The target is a DUF317 domain-containing protein from Streptomyces, possibly just one domain of it.

Target sequence: MDAPTARNRPPTHPRIPAPPPPARLALRPPSFPPGPVCGAWWPRSDDLEAELPGLAEAFADQKSRVTRIASHRETWSTAPRTLRVPGHTVQAAWLVSGCDPHSIRLFSRNLRRWDLLVIPPDTVDTTAARLMTAAADPTNHLTASALMAAERRRLPGNDTQ

Starting minibinder sequence: MREFSREELEVLIEAFRMFFGPGVPAEDVIEQYEEALEEGDEEYMDFLEDLMDEYRELRRRRR

Computed backbone of the complex, before any changes:
């Protein structure tokens, strides 16, 4: 079992890396009228290639499989045109001005679309939880950027009382 | 891998603006197309064609 084999040698002493954790995602229940976002996603990094597979798994139902995305170029460390997720590929449209830098749009093959608030990965846990709750609230009519701005107004920038 | 005509590129720019925002610069659309074409990225070229087709269908239905 504990042979002194070289590290990372497959099959002699398998140390299987833990699977990636599930996407931190909150979706609005099906309701009407629709809001500017239907939920929030809190990625663990700014590397979309690393983060998208977990998000795509949340939509793995064949009716909801994500095949295309549109996102703001500046949100992510890279901007690949094609991203690999388990079982298929996802094509990206990269946008700059005139779009909400705090959102991502997901598309499925059956033309369904989800607009999600993208919570910055380094957001403090309690703030991220409030943003996820607010974005998934069926009464929300704030855009992704407006949700971020409202949260920033809640937090003192410095040591204030 | 086919090249898009000038008319098709104009449709593509309008499709990006309809689906992703009116502020999308034409040069960003053209650059994405040219890079995908030069690299032989068939999957992305199919995506661009699908966007144009969706745009044309929406324009047709609004009339």
């Amino acid at each position: 079992m504990d042979a002194p084999t070289a590290r990372n040698r497959p099959p002699t002493h398998p140390r299987i890396p833990a699977p990636p954790p599930p996407a931190r995602l909150a979706l609005r229940p099906p309701s009407f009228p629709p809001g500017p976002v239907c939920g929030a996603w809190w990625p663990r990094s700014d590397d979309l290639e690393a983060e998208l597979p977990g998000l795509a798994e949340a939509f793995a139902d064949q009716k909801s499989r994500v095949t295309r995305i549109a996102s703001h170029r500046e949100t992510w460390s890279t901007a690949p045109r094609t991203l690999r997720v388990p079982g298929h590929t996802v094509q990206a449209a990269w946008l700059v001005s005139g779009c909400d830098p705090h959102s991502i749009r997901l598309f499925s093959r059956n033309l369904r679309r989800w607009d999600l608030l993208v919570i910055p990965p380094d957001t403090v846990d309690t703030t991220a939880a409030r943003l996820m709750t607010a974005a998934a609230d069926p009464t929300n009519h704030l855009t992704a950027s407006a949700l971020m701005a409202a949260e920033r107004r809640r937090l003192p920038g410095n040591d204030t009382q | 891998m086919r090249e898009f005509s000038r008319e098709e590129l104009e449709v593509l720019i309008e499709a990006f603006r309809m689906f992703f925002g009116p502020g999308v610069p034409a040069e960003d659309v053209i650059e994405q197309y040219e890079e995908a074409l030069e690299e032989g990225d068939e999957e992305y070229m199919d995506f661009l064609e699908d966007l144009m087709d969706e745009y044309r269908e929406l324009r047709r239905r609004r009339r």

Every structure and binding outcome here comes from computed models of the complex, not from measurement.

The first variant carries E54S and is predicted to bind the target less well than the incumbent, here the starting design. E54, on the binder's third helix, forms a salt bridge with R68 on a target strand. Serine is short and uncharged, so it cannot preserve that pairing, and the variant has no reliable bound pose. The lost charge partner is the likely cause. E54 stays.

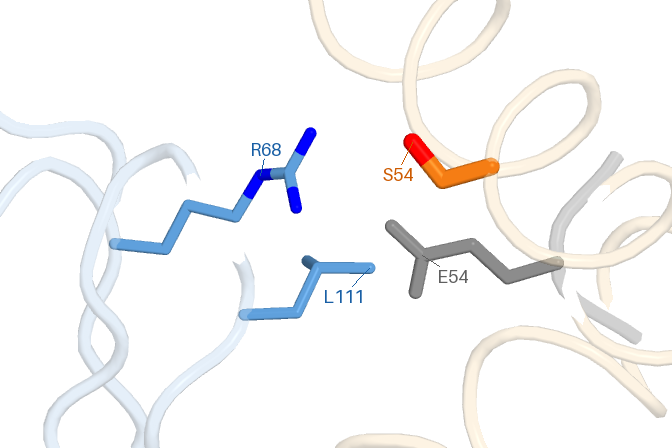
E54S beside target R68 and L111, with the old side chain in gray, the new one in orange and target residues in blue. In every panel, a dashed line is a polar contact in that particular model; a bond that most other predictions lack is treated as absent in the text.

With E43G, predicted affinity goes down relative to the incumbent. Binder E43, also on the third helix, makes a salt bridge with target R84. Glycine removes the side chain and tends to loosen a helix, and either effect could explain why the variant cannot be placed on the target with confidence. The mutation is dropped.

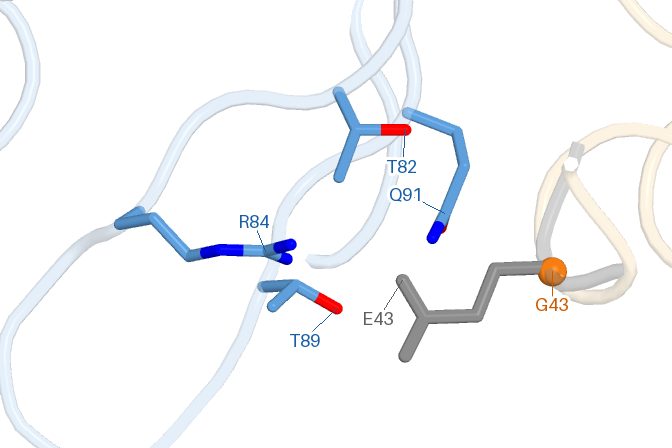
E43G, laid onto the earlier design's pose, with target T82, R84, T89 and Q91.

The predicted binding outcome for P25K, A36E, Y44W and F47Q together is a large loss against the incumbent. Binder P25, in a loop, only grazes target S97, while A36 on the second helix rests against target R81. On the third helix, Y44 leans on R81 and hydrogen bonds to the backbone of target A92, and F47 lies over target Q91 and A93. The variant changes the size or polarity of all these side chains and has no dependable pose. No single mutation can be blamed, and none is kept.

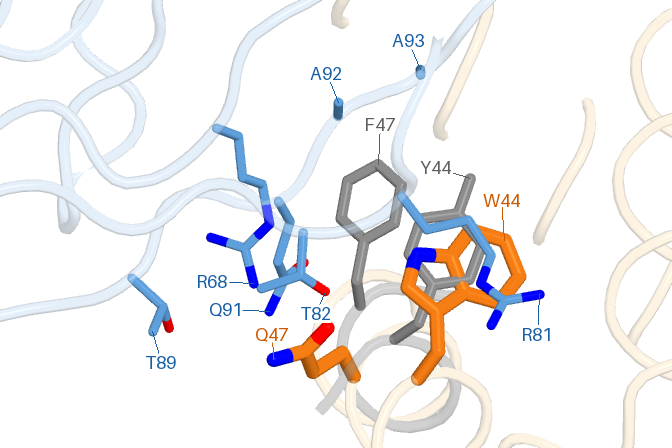
Y44W and F47Q with target R68, R81, T82, T89, Q91, A92 and A93.

The binder carrying D41K is expected to fall far short of the incumbent in binding. D41 sits in the loop between the binder's second and third helices and forms a salt bridge with target R81. Lysine puts a positive charge beside that arginine, probably turning attraction into repulsion, and no convincing complex emerges. The aspartate is retained.

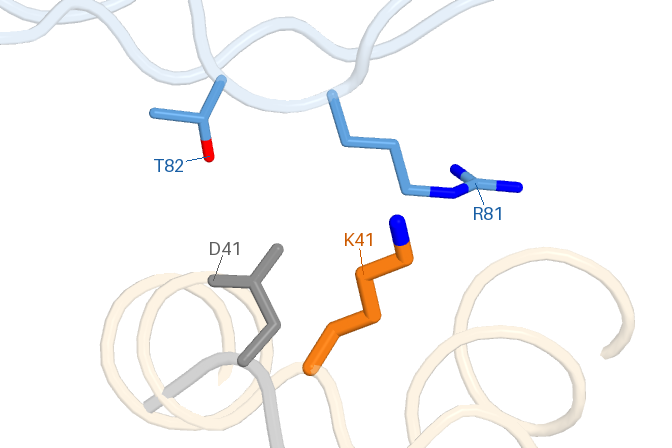
D41K with target R81 and T82.

For the combination of F19D, F20M, E39Y and Y44W, computed affinity is sharply down. On the binder's first helix, F19 has no consistent target contact, but F20 covers a hydrophobic patch formed by target A70, A93 and F107. Binder E39 pairs with the charge of target R81, and Y44 touches both R81 and the A92 backbone. The variant gives up an aromatic ring at the patch and an acid at R81, and its placement is uncertain. Either loss could matter, as could the other two mutations, and all four are discarded.

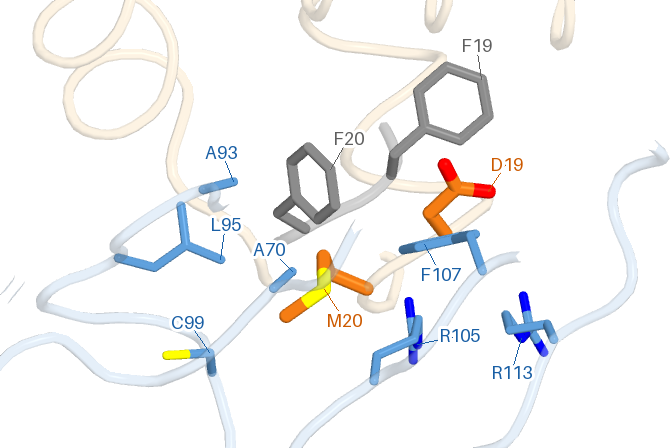
F20M and F19D with target A70, A93, L95, C99, R105, F107 and R113.

Taking the incumbent as the point of comparison, the modelled result of A36W is a large loss in binding. Binder A36 fits against target R81 with just a methyl group. Tryptophan leaves the complex without a trustworthy pose, which suggests that there is no room for a bulky ring where the second helix meets this arginine. Alanine stays.

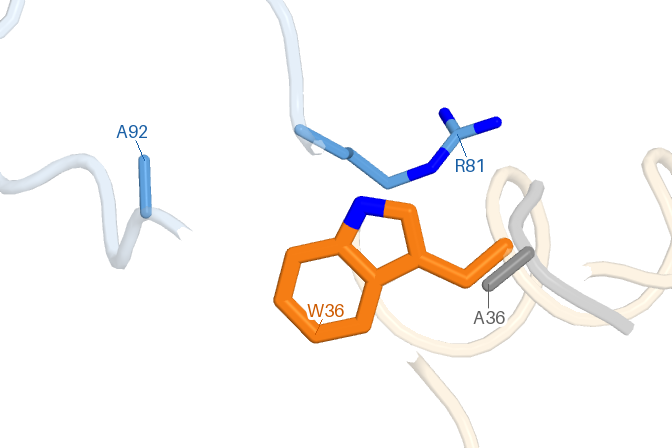
A36W, laid onto the earlier design's pose, with target R81 and A92.

A variant carrying E39D is predicted to outperform the incumbent by a wide margin. Both acids, on the binder's second helix, form a salt bridge with target R81, but aspartate, shorter by one methylene, also nestles against the arginine. Elsewhere, binder P25 comes to rest on target S97. The shorter, less flexible side chain may let the two surfaces sit closer while keeping the charges paired. This variant becomes the incumbent.

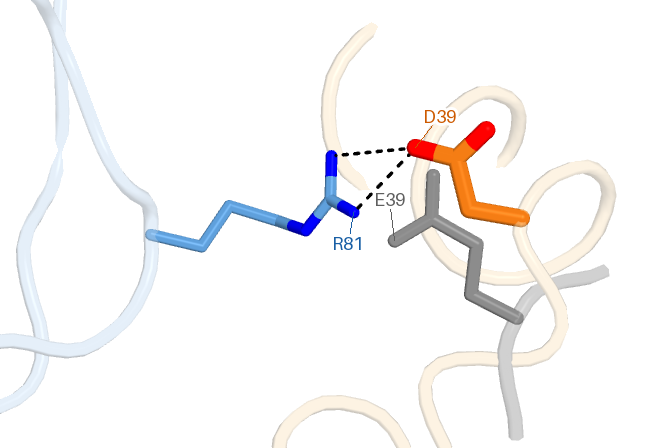
E39D with target R81.

Mutation D39I sends predicted affinity steeply down from the new incumbent. Binder D39 offers target R81 both a close fit and an opposite charge. Isoleucine has no charge, and its branched side chain is less easily accommodated beside a polar group. The bound pose becomes uncertain, suggesting that hydrophobic contact cannot stand in for the acid here. D39 remains.

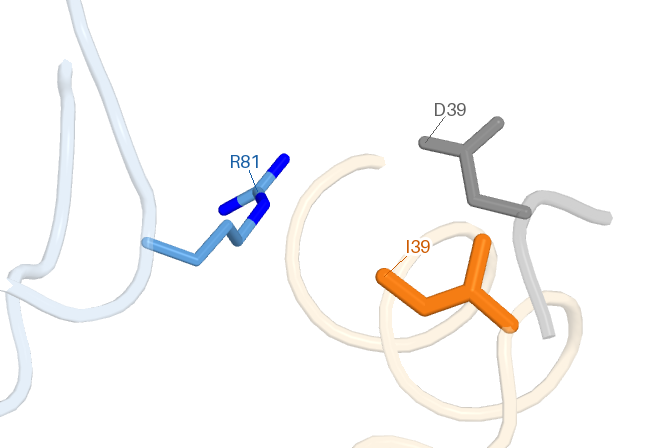
D39I with target R81.

For E54R, the computed binding outcome is a heavy loss against the incumbent. Binder E54 now forms salt bridges with two target arginines, R68 and R109. A third arginine would be expected to repel both, and the variant has no credible pose. With both serine and arginine faring poorly, position 54 appears to need its negative charge, and the glutamate is kept.

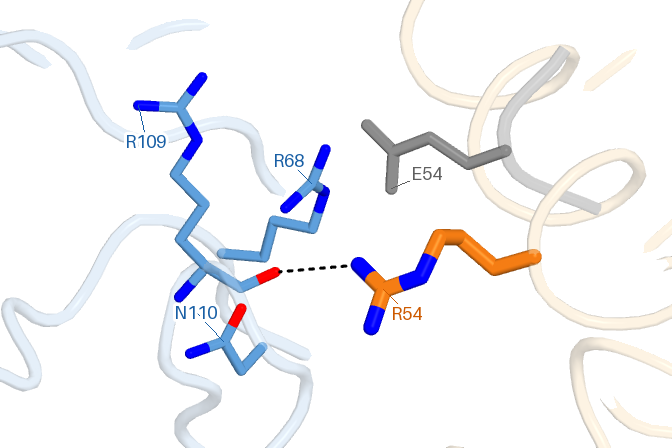
E54R with target R68, R109 and N110.

Carrying E43M, the binder is predicted to underperform the incumbent. In the incumbent's model, binder E43 only brushes target T82, T89 and Q91, whereas methionine settles against T82. The contacts alone therefore do not explain the loss. One possibility is that an acid is useful near target R84, its partner in the starting design, which would also fit the glycine result. Methionine is not adopted.

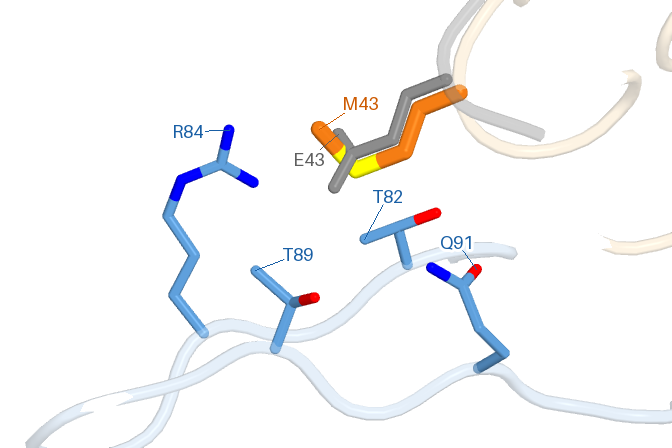
E43M with target T82, R84, T89 and Q91.

With Q32N, predicted affinity is strongly up. Q32, on the binder's second helix, hydrogen bonds to the backbone of W94 in a target strand. Asparagine keeps that bond with a shorter side chain and also makes close contact with W94, while binder D28 gains a contact with target V96. As at position 39, shortening the side chain while keeping its functional group seems to allow a snugger fit. The variant takes over as incumbent, carrying both E39D and Q32N.

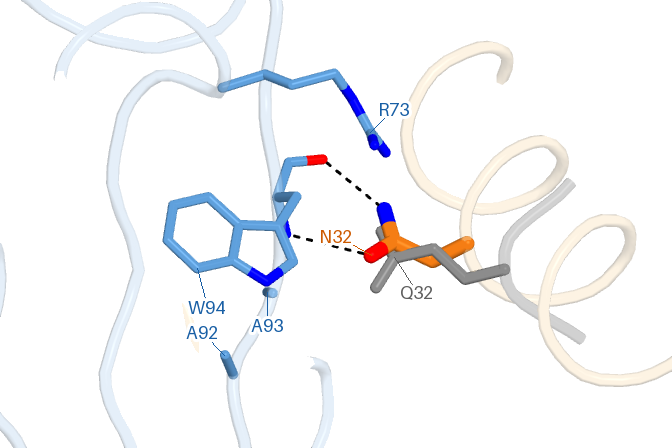
Q32N with target R73, A92, A93 and W94.

The predicted binding outcome for F20P, set against this incumbent, is a large loss. Binder F20 now lies across target R68, I69, A70, A93 and F107, and its backbone hydrogen bonds to target R105. Proline cannot cover that surface and may also distort the end of the first helix. The variant finds no well-defined position on the target, and F20 is retained.

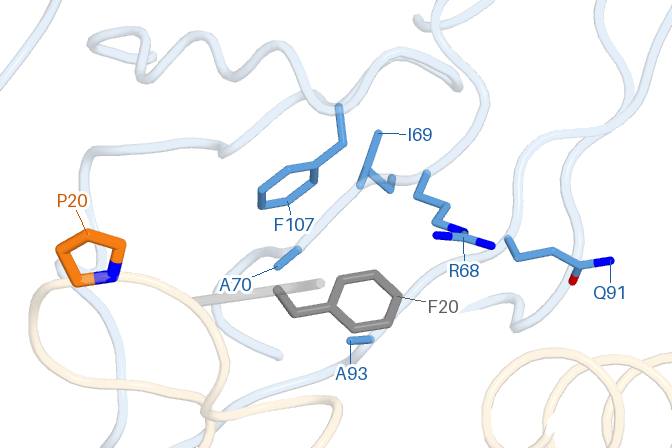
F20P, laid onto the earlier design's pose, with target R68, I69, A70, Q91, A93 and F107.

The binder carrying M1P, F19T, P25A and E31R is predicted to bind better than the incumbent. Binder position 1 makes no lasting target contact before or after. F19 rests on target L111, whereas threonine only skims R68, F107 and L111. P25 sits against target S97 and G98, whereas alanine just reaches S97. E31 lightly touches target R73, and arginine brings a like charge close to it. These lighter or seemingly unfavorable contacts do not account for the gain, and no mutation can be credited individually. All four pass into the new incumbent.

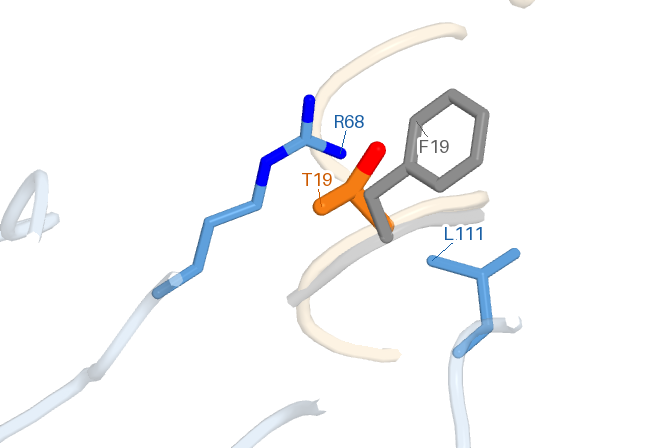
F19T with target R68 and L111.

Mutation L51M leaves predicted affinity essentially flat. On the binder's third helix, leucine and methionine alike make only glancing contact with target R68. Exchanging similar hydrophobic side chains at the edge of the interface seems to matter little, and the incumbent keeps L51.

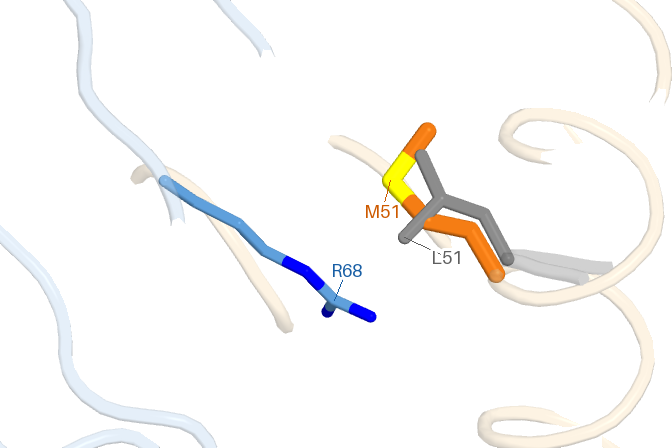
L51M with target R68.

For F20M on its own, the modelled binding outcome is a loss against the incumbent. Methionine preserves the binder's contacts with target R68, A93 and F107 and the backbone hydrogen bond to R105, but gives up I69 and A70. Binder N32 also loses its close contact with target W94. A flexible hydrophobic chain apparently fills only part of the surface that the broad, flat ring covers. Phenylalanine stays.

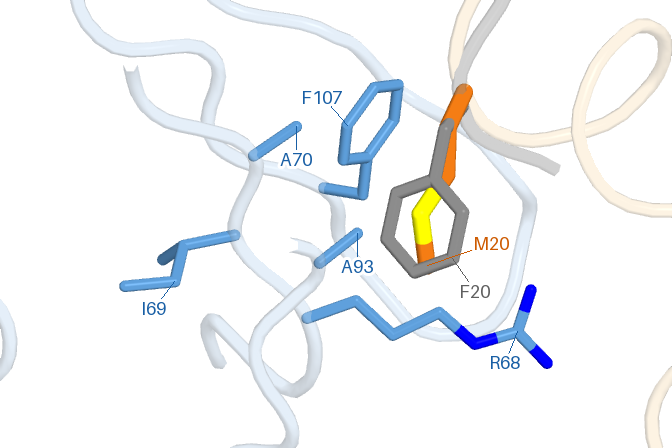
F20M with target R68, I69, A70, A93 and F107.

A variant carrying F20V, R31L, D41E and E43R is expected to bind far less well than the incumbent. Of the target side chains under binder F20, valine holds on to just F107, though its backbone hydrogen bonds to R105 and R113. L31 removes the like charge near target R73 but scarcely touches it. E41 keeps both the close contact and the salt bridge that D41 makes with target R81. R43 has no steady contact, losing those of E43 with target T82 and R84. Binder E35 gains a salt bridge with R81, while A36 and D39 no longer sit snugly against it. Positions 20 and 43 are plausible culprits, given the earlier single mutations, but their shares cannot be separated. The set is rejected.

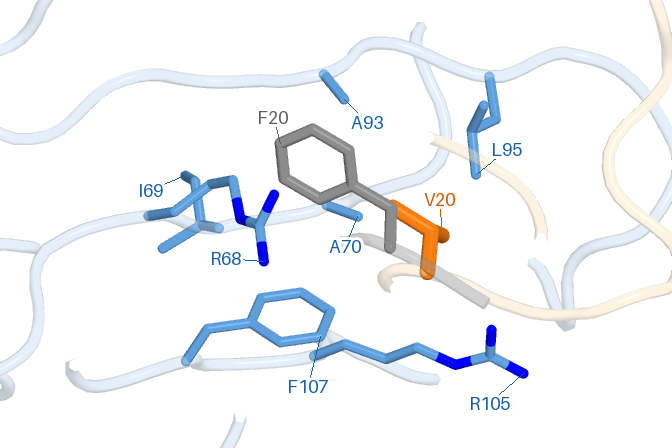
F20V with target R68, I69, A70, A93, L95, R105 and F107.

With N32M, computed affinity is about level with the incumbent's. Methionine loses the hydrogen bond from binder N32 to the target W94 backbone, but lies against both A93 and W94. Meanwhile, binder R31 picks up a hydrogen bond to the W94 backbone and settles against target R73. These new contacts may offset the lost one. With no clear advantage to the change, N32 stays.

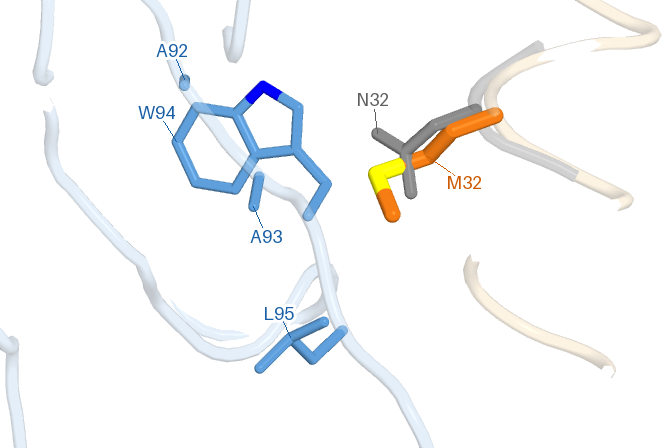
N32M with target A92, A93, W94 and L95.

The best design overall carries E39D, Q32N, M1P, F19T, P25A and E31R. It has a confidently modelled interface and is predicted to bind far better than the starting design.

Final sequence: PREFSREELEVLIEAFRMTFGPGVAAEDVIRNYEEALEDGDEEYMDFLEDLMDEYRELRRRRR

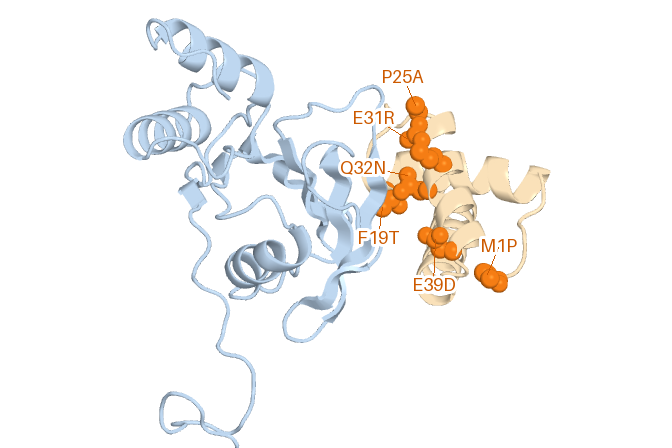
The whole final complex, with the target in pale blue, the binder in pale orange and side chains that differ from the start as orange spheres.

Against this target, the predictions favor acids facing its arginines. Binder D39 and D41 pair with target R81, E43 with R84 and E54 with R68, and every tested single mutation that removes or reverses one of these charges lowers predicted binding. Binder E35 also pairs with target R73, though it is never varied. Fit matters alongside charge: aspartate is preferred to glutamate at position 39, and a small alanine to tryptophan at position 36.

The predictions also favor a broad aromatic side chain at binder position 20, spanning target R68, I69, A70, A93 and F107. Methionine is a partial substitute, and proline a very poor one. Binder Y44 and F47 supply further aromatic contacts, with target R81 and A92 and with R68 and Q91 respectively, though neither is tested alone. At position 32, the models prefer a close fit to target W94, from either asparagine with its hydrogen bond to the backbone or methionine with its wider contact. Position 51 accepts leucine or methionine. The changes to avoid are positive charge at 41 or 54, loss of the acid at 39, 43 or 54, bulk at 36 and loss of the ring at 20.